An isoleucine on a beta strand lay at the heart of this site, surrounded by hydrophobic and charged side chains, with a helix close by. The target was a Pseudomonas ribosome hibernation-promoting factor of the HPF/YfiA family, possibly a single domain of it, and the binder was a nanobody. All structures and binding effects here are computed estimates that only experiments could confirm.

Target sequence: MQIEVTGRKIELTDSIREKASIAFNKLNDHYSGMKASLIFEKEKFRFRALTEYTCDKGGVYIAEAYHEDLYHAIDLACDKLRNQLSSKRTTH

Starting nanobody: EVQLVESGGGLVQAGGSLRLFCAASGFTDTDALTAWLRQAPGKRREWVALILRGGSTYYADSVKDRFTISRDNAKNTVSLQMNSLKPEDTAIYFCARNDDNGGQLWGQGTQVTVSS

Predicted starting complex, target first:
């Protein structure tokens, strides 16, 4: 799975890249994906994580979440993606 | 019960413009993340434009500077202004909106056909 991580107004660190990779690979374990992306930025007192997940079967899912801690914002956004993915009809 | 309905699609010549509308009904959160996606014949569905909570916008590179997403909270609609249309923009365009729990609601789609 191809993973892209982009920071806006925040330096992209190896720790942030690793966190995103772990979160997206957990989704991939149950919902086979070809591409995932995270765009993150700092707003005044909180972070926004904008996530996209493209399934091998062609579905595209997009979610955003906010938190004072960027790592939690990433987790919350990925939880929303999982909710969207799990509401598909039949599993394979 | 909530619904999304797309409209404004049609046939247009290359270089022309169209404006798509996504009308929401039964949906109380007028500021929720809303996306336009498209699916061309034989291609995967791809996102095109996003309008996030608070009004920030994002665009796919292929449509950047040609398409503009906007929101009208009073009418609970999101629109997509498409300028400088190209044949490769031919697709069914879908709007999608997140709900409070992170779920995603889809419309039925509207056809856009761009002829050379």
């Amino acid at each position: 799975m191809q993973i892209e991580v982009t920071g806006r107004k925040i330096e992209l660190t190896d720790s942030i890249r690793e966190k995103a990779s772990i979160a997206f690979n957990k989704l991939n374990d149950h919902y086979s994906g070809m591409k995932a992306s995270l765009i993150f930025e700092k707003e005044k007192f909180r972070f926004r994580a904008l996530t996209e997940y493209t399934c091998d079967k062609g579905g595209v899912y997009i979610a955003e979440a906010y938190h004072e801690d960027l790592y939690h914002a990433i987790d919350l956004a990925c939880d929303k993606l999982r909710n969207q993915l799990s509401s598909k009809r039949t599993t394979h | 019960e909530v619904q999304l309905v797309e409209s404004g699609g049609g046939l247009v010549q290359a270089g022309g413009s169209l404006r798509l509308f996504c009308a929401a009904s039964g949906f109380t959160d007028t500021d929720a993340l809303t996306a336009w996606l498209r699916q061309a014949p034989g291609k995967r569905r791809e996102w095109v434009a996003l309008i996030l909570r608070g009004g920030s916008t994002y665009y796919a590179d292929s449509v950047k500077d040609r398409f503009t997403i906007s929101r009208d909270n009073a009418k609970n609609t999101v629109s997509l202004q498409m300028n400088s249309l190209k044949p490769e923009d031919t697709a069914i365009y879908f709007c999608a909106r997140n709900d409070d729990n992170g779920g995603q609601l889809w419309g039925q789609g509207t056809q856009v056909t761009v002829s050379s």

Numbering runs sequentially along each chain, without an antibody scheme. At the start, the nanobody's CDR1, CDR2 and framework lay against the target's strands around that isoleucine, Ile62, while CDR3 reached the helix at Gln84. Every mutation was in the nanobody, and each trial was built on and compared with the best design so far, the incumbent.

## Trial 1

With p.Tyr58Leu and p.Gly102Asn, computed binding went down. In CDR2, Tyr58 had hydrogen-bonded to the target's Arg8 and Glu41, which a leucine side chain cannot do. In CDR3, the Gly102 backbone had bonded to the target's Gln84. The variant had no reliable pose, so neither mutation could be singled out.

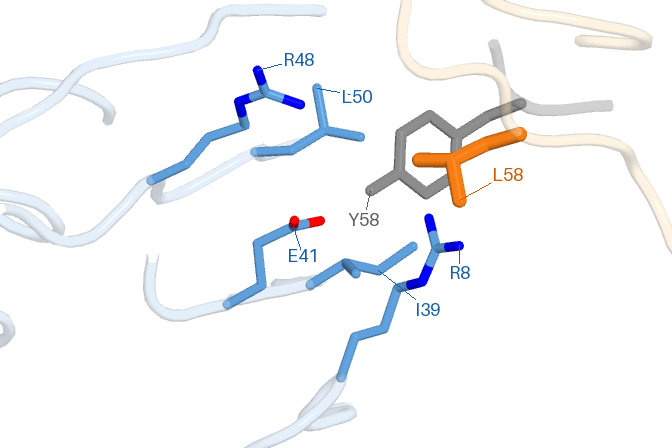
Close-up of p.Tyr58Leu near target Arg8, Ile39 and Glu41, with the old side chain gray, the new one orange and target residues blue. These views use one predicted model apiece and draw its polar contacts as dashes; the text follows the consensus of the predictions, so the two can differ.

## Trial 2

The pair p.Arg53Tyr and p.Gln104Leu gave a large predicted loss. Arg53 in CDR2 had bonded through backbone to the target's Glu64 and Tyr66, and Gln104 in CDR3 had rested on its Gln84. The new complex was too uncertain to show what became of these contacts.

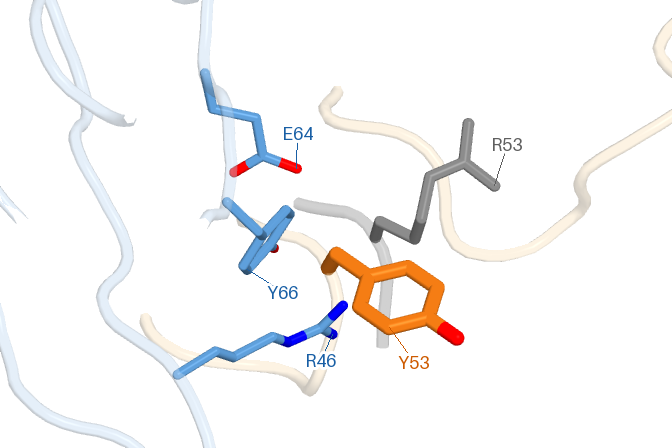
Close-up of p.Arg53Tyr with target Arg46, Glu64 and Tyr66.

## Trial 3

Predicted binding was greatly reduced by p.Ala32Pro and p.Asn98Arg. Ala32 in CDR1 had no lasting contact, whereas Asn98 in CDR3 had bonded to the backbone of target Ile62. No dependable pose emerged. Proline may have distorted its loop, or the long arginine may have fitted poorly.

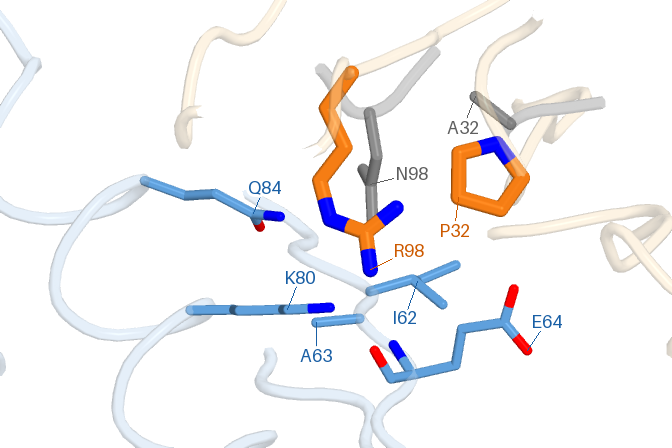
p.Asn98Arg and p.Ala32Pro, laid onto the incumbent's pose, with target Ile62, Ala63 and Glu64.

## Trial 4

Combining p.Tyr58Leu, p.Gln104Leu and p.Leu105Phe produced a predicted gain, and all three were carried forward. Leu58 gave up tyrosine's hydrogen bonds but still lay against the target's Arg8. Leu104 retained the contact with target Gln84 and added Tyr61, an aromatic surface that plausibly suits leucine better than a polar amide. Phe105 in CDR3, like its predecessor, made no persistent contact. Both new leucines had appeared in earlier losses, so those results could not be read as verdicts on them individually.

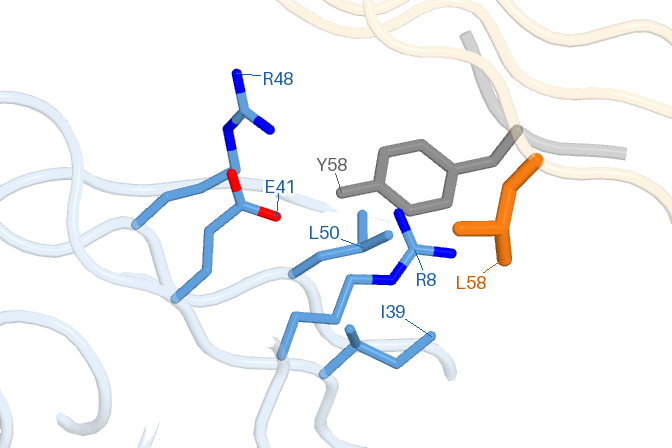
Close-up of p.Tyr58Leu with target Arg8, Ile39 and Glu41.

## Trial 5

Computed binding fell sharply with p.Leu50Ile, p.Arg53Ser and p.Gly102Ala. The nanobody's Leu50, in CDR2, had touched the target's own Leu50. Arg53 had lain against target Tyr66, a contact serine is probably too short to keep. Gly102 had supplied its backbone bond. The variant could not be placed reliably, leaving the cause open.

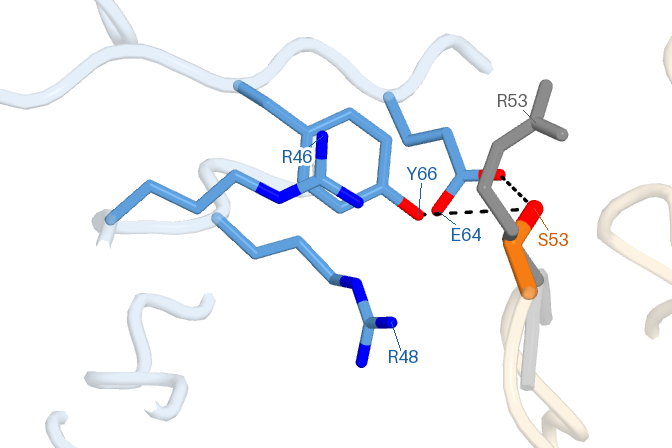
Close-up of p.Arg53Ser with target Arg48, Glu64 and Tyr66.

## Trial 6

With p.Leu50Tyr, p.Leu52Phe and p.Gly103Gln, predicted binding was improved, and this became the incumbent. Tyr50 spanned the target's Leu50 and Ile62, where the leucine had reached only the former. Phe52 in CDR2 kept contact with target Arg48 and Leu50, and Gln103 in CDR3 brushed the helix and target Arg89.

Broad rings may cover this hydrophobic patch more fully, although no mutation was isolated. Elsewhere, the nanobody's Leu37 shifted from target Val60 to Ile62, its Leu33 left Ile62, and its Trp47 lost a hydrogen bond to target Glu52.

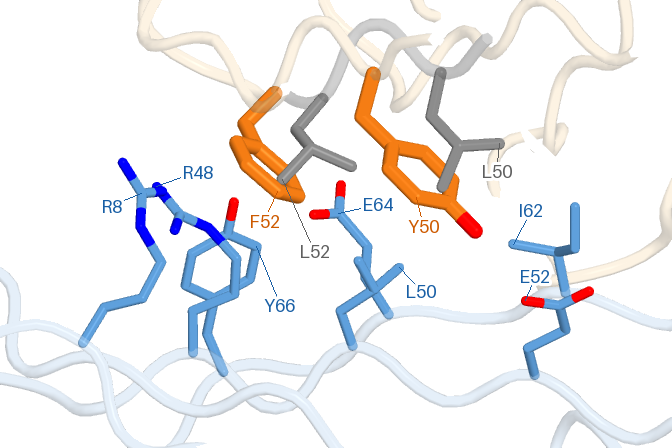
Close-up of p.Leu52Phe and p.Leu50Tyr with target Arg48, Leu50 and Ile62.

## Trial 7

A large predicted loss followed p.Thr57Arg, p.Gly102Val and p.Gln103Phe. Position 57 in CDR2 lost its backbone bond to the target's Arg8, perhaps through repulsion between arginines. Val102 only grazed the helix, without the backbone bond to target Gln84, and Leu104 also left that residue. New packing, including Phe103 against target Arg89, apparently did not compensate.

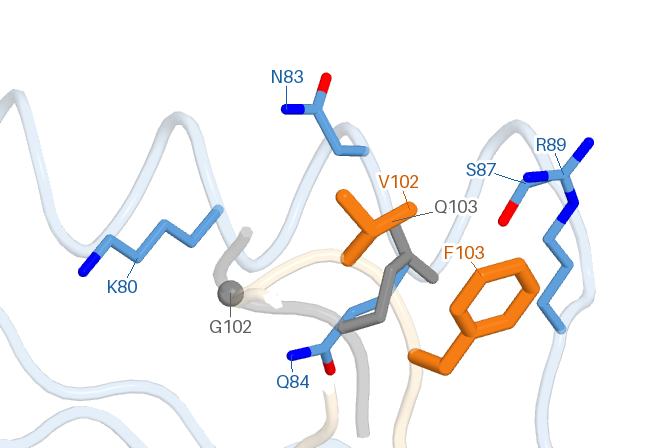
Close-up of p.Gln103Phe and p.Gly102Val with target Gln84, Ser87 and Arg89.

## Trial 8

Introducing p.Leu33Tyr, p.Phe52Asn and p.Gly102Asn sent computed binding far down. Leu33 in CDR1 and Phe52 had both lain against the target's Leu50, and Gly102 had bonded to the helix. Replacing a ring with a small amide may have uncovered the hydrophobic patch, but there was no trustworthy pose to check.

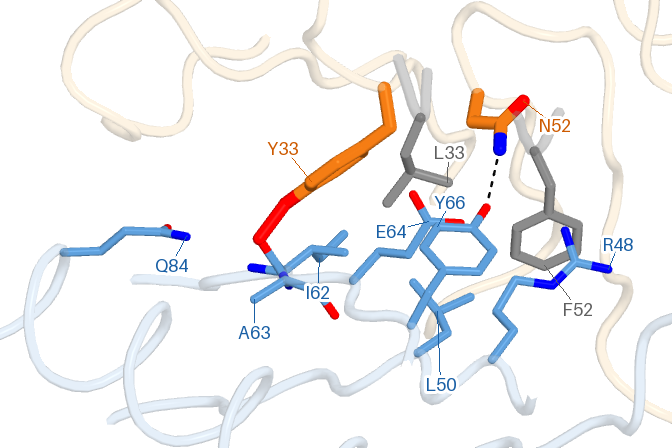
Close-up of p.Leu33Tyr and p.Phe52Asn with target Arg48, Leu50 and Glu64.

## Trial 9

The set p.Leu33Phe, p.Arg53Trp and p.Phe105Ile greatly reduced predicted binding. Leu33 had touched the target's Leu50 and Glu64, Arg53 its Tyr66, and Phe105 nothing consistently. Rings at 33 and 53 might have crowded the strands, though the unresolved placement left that a guess.

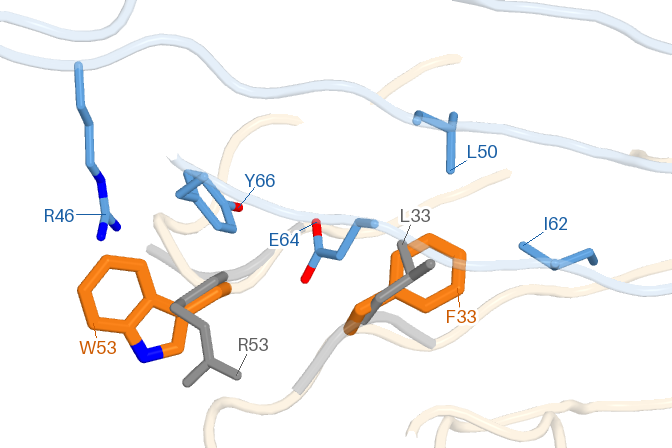
p.Arg53Trp and p.Leu33Phe, laid onto the incumbent's pose, with target Leu50, Glu64 and Tyr66.

## Trial 10

After p.Tyr50Arg, p.Ser56Gly and p.Asn98Leu, predicted binding was essentially unchanged, and the incumbent stayed. Arg50 traded tyrosine's hydrophobic contacts for a salt bridge with the target's Glu52. Gly56 in CDR2 lost serine's hydrogen bond to target Arg48. Leu98 exchanged the bond to target Ile62 for packing against Ala63, and the nanobody's Leu33 picked up both of those residues. Gains and losses seemed to cancel.

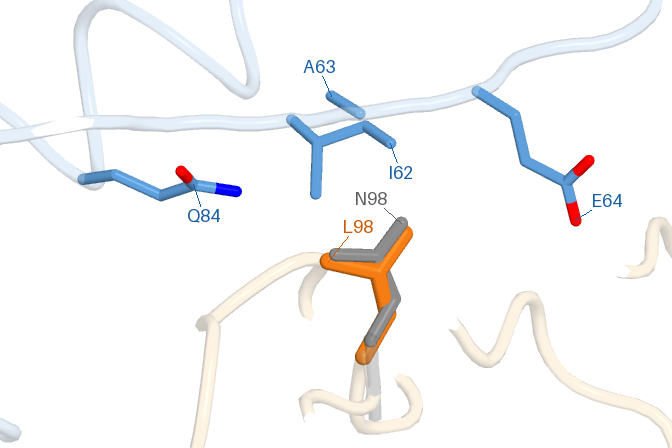
Close-up of p.Asn98Leu with target Ile62, Ala63 and Glu64.

## Trial 11

Computed binding dropped steeply with p.Ser56Tyr, p.Thr57Met and p.Leu58Tyr. This CDR2 stretch had bonded to the target's Arg48 and Arg8 and rested on Ile39. No credible pose remained. Enlarging three neighbours together may have crowded the stretch, although Tyr58 had been accommodated in the starting design.

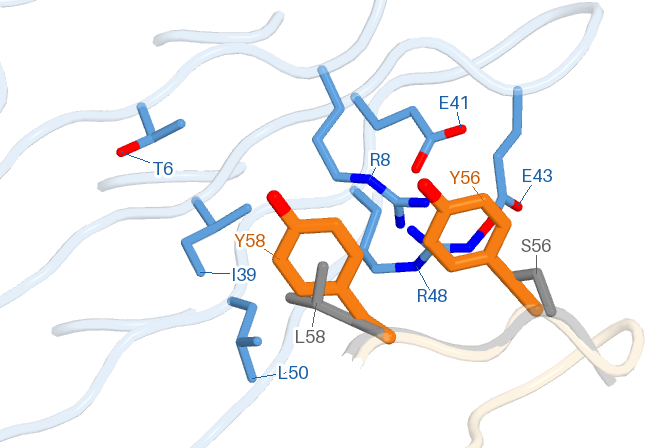
p.Leu58Tyr and p.Ser56Tyr, laid onto the incumbent's pose, with target Arg8, Ile39 and Arg48.

## Trial 12

The mutations p.Phe52Leu, p.Leu58Arg and p.Leu104Gln brought a large predicted loss. Arg58 still touched the target's Ile39 but put a positive charge near its Arg8, a likely repulsion. Gln104 kept target Gln84 while losing Tyr61 and Ile62. Leu52 retained phenylalanine's partners and added target Glu64, so the contacts pointed more towards the other two mutations.

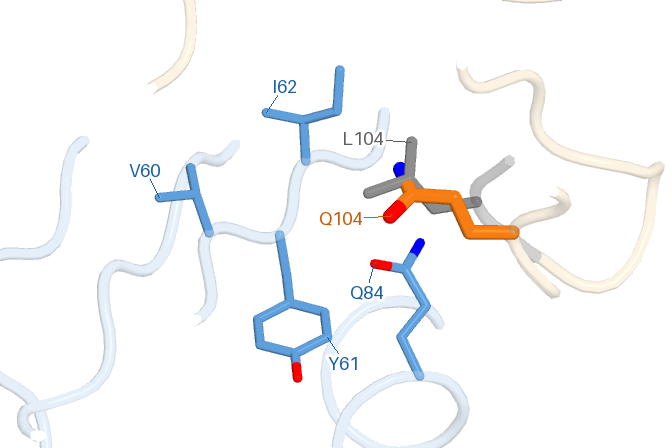
Close-up of p.Leu104Gln with target Tyr61, Ile62 and Gln84.

## Trial 13

Predicted binding was much reduced with p.Tyr50Asp, p.Thr57Val and p.Gly102Asn. Tyr50 had covered the target's Leu50 and Ile62, while Thr57 and Gly102 had made backbone bonds. The pose became uncertain. Aspartate would plausibly be a poor match for a hydrophobic patch bordered by the target's acidic Glu52.

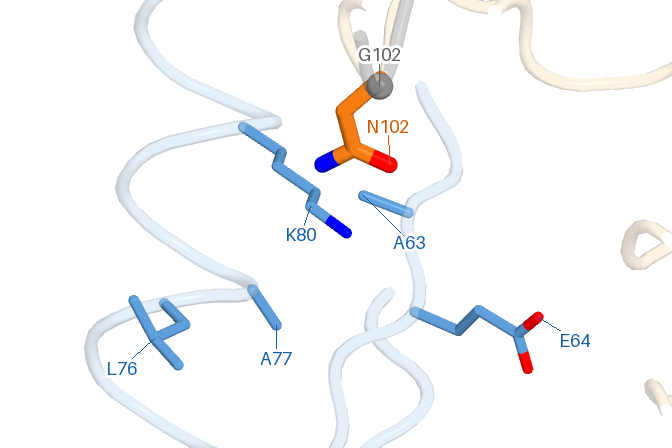
p.Gly102Asn, laid onto the incumbent's pose, with target Leu76, Ala77 and Lys80.

## Trial 14

Together, p.Tyr50Thr, p.Phe52His and p.Phe105Ile drove computed binding down heavily. The rings at 50 and 52, which had covered the target's Arg48, Leu50 and Ile62, gave way to smaller, more polar groups, while Phe105 had no regular partner. Thinner coverage was a possible cause, but the modelled arrangement was inconclusive.

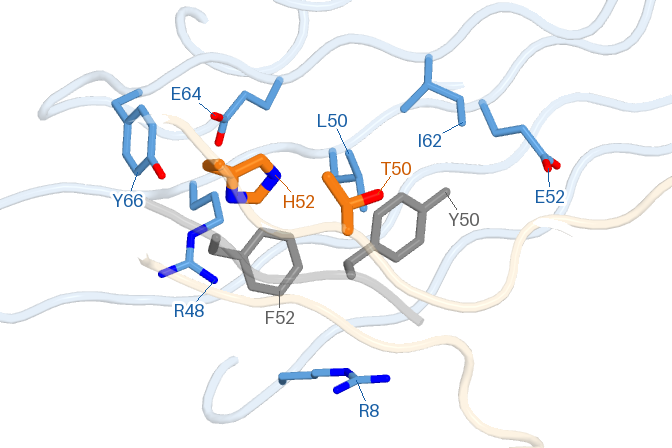
Close-up of p.Phe52His and p.Tyr50Thr with target Arg48, Leu50 and Ile62.

## Trial 15

For p.Tyr50Leu, p.Phe52Ala and p.Ser56Thr, the predicted loss was large. The nanobody's Leu50 no longer reached target Ile62, and Ala52 merely skimmed the surface phenylalanine had covered. Its Leu58 also came away from target Arg8. Thr56 preserved the hydrogen bond to target Arg48, which suggested that lost packing mattered more.

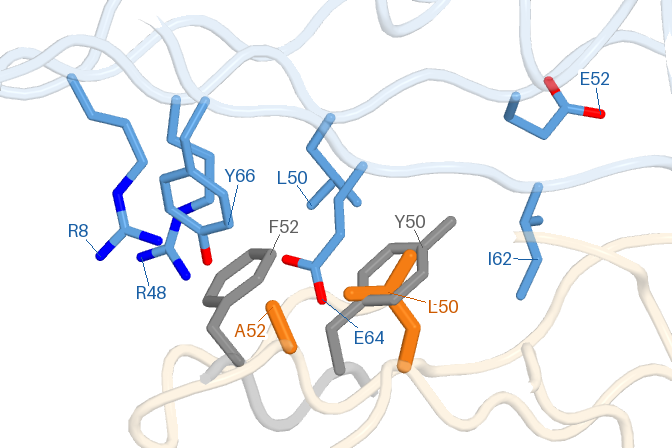
Close-up of p.Phe52Ala and p.Tyr50Leu with target Arg48, Leu50 and Ile62.

## Trial 16

With p.Arg53Gly, p.Gly102Arg and p.Leu104Asn, computed binding went far down. The mutations removed the side chain that had touched the target's Tyr66 and made the one on its Tyr61 and Ile62 polar. Arginine in place of Gly102 might also have repelled target Lys80, but no pose was firm enough to tell.

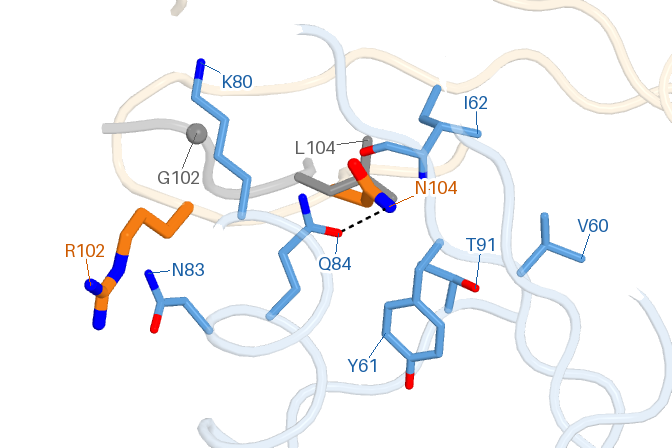
Close-up of p.Leu104Asn and p.Gly102Arg with target Tyr61, Ile62 and Lys80.

## Trial 17

The pair p.Gly54Ser and p.Gly102Asp yielded a predicted gain, and both entered the incumbent. Position 54 in CDR2, previously without a stable partner, now hydrogen-bonded to the target's Glu43 and, through backbone, to Tyr66. Asp102 kept the backbone bond to target Gln84 and added packing and a salt bridge with Lys80. The nanobody's Phe52 and Arg53 gained contacts with target Glu64, while Ser56 lost its bond to target Arg48.

Negative charge may explain why aspartate fared differently from the similarly sized asparagine, but neither was tested alone, and Ser54 could share the credit.

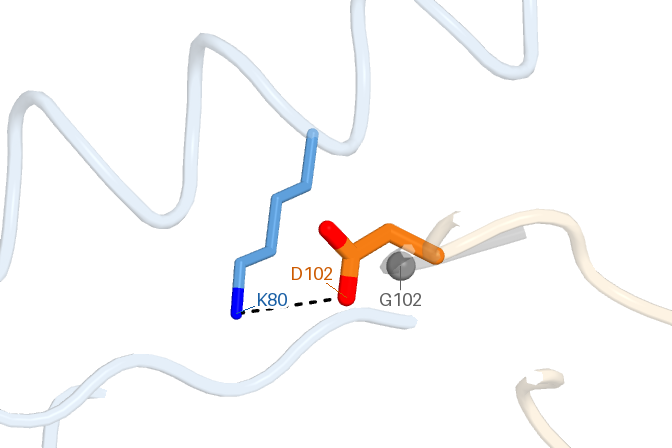
Close-up of p.Gly102Asp with target Lys80.

## Trial 18

Predicted binding was sharply reduced by p.Ser54Arg, p.Gln103Asp and p.Phe105Glu. Arg54 touched the target's Glu43 but lost serine's hydrogen bonds. In the incumbent, Gln103 had bonded to target Ser87, and both it and Phe105 had rested on target Arg89. The acidic replacements lost these contacts and formed no salt bridge, suggesting that opposite charge helps little without suitable reach and geometry.

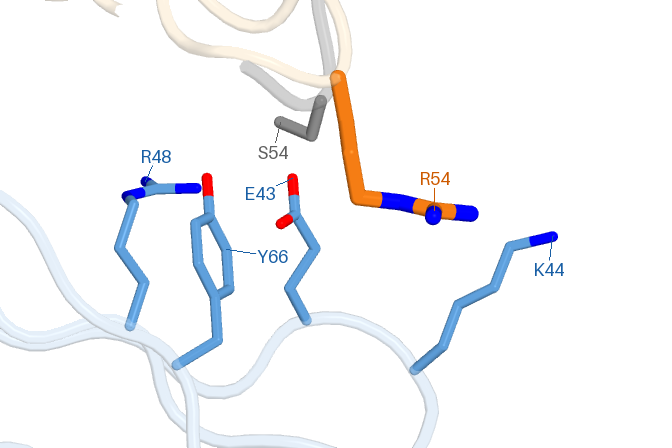
Close-up of p.Ser54Arg with target Glu43, Arg48 and Tyr66.

## The resulting design

The best design came from trial 17, with a confidently modelled interface and predicted binding far above the start. It carried p.Leu50Tyr, p.Leu52Phe, p.Gly54Ser, p.Tyr58Leu, p.Gly102Asp, p.Gly103Gln, p.Gln104Leu and p.Leu105Phe.

Final nanobody: EVQLVESGGGLVQAGGSLRLFCAASGFTDTDALTAWLRQAPGKRREWVAYIFRSGSTLYADSVKDRFTISRDNAKNTVSLQMNSLKPEDTAIYFCARNDDNDQLFWGQGTQVTVSS

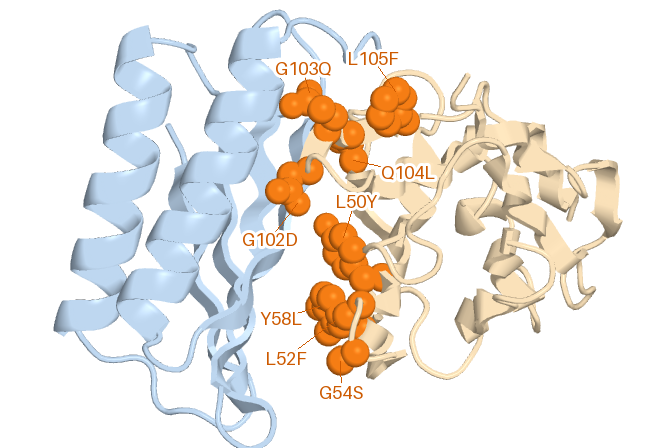
The whole final complex, with the target pale blue, the nanobody pale orange and side chains that differ from the start as orange spheres.

## What the target wants

Because mutations always came in groups, these preferences are inferences. The predictions favored broad coverage of the target's Arg48, Leu50 and Ile62 by aromatic residues at nanobody positions 50 and 52, although Arg50 bridging to target Glu52 was tolerated in one combination. They also favored leucine at 104 against target Tyr61 and Ile62, and at 58 against Arg8 and Ile39.

Around that core, they favored well-placed polar groups: Ser54 by the target's Glu43, Asp102 by its Lys80, and Gln103 by its Ser87, with Phe105 resting on its Arg89. The nanobody's Leu33, Arg53 and Asn98 were best retained along the target strand from Ile62 to Tyr66.

The predictions argued against small side chains at nanobody positions 50 and 52, rings at 33 and 53, arginine near the target's Arg8 or Lys80, and charges added merely because an opposite charge lay nearby.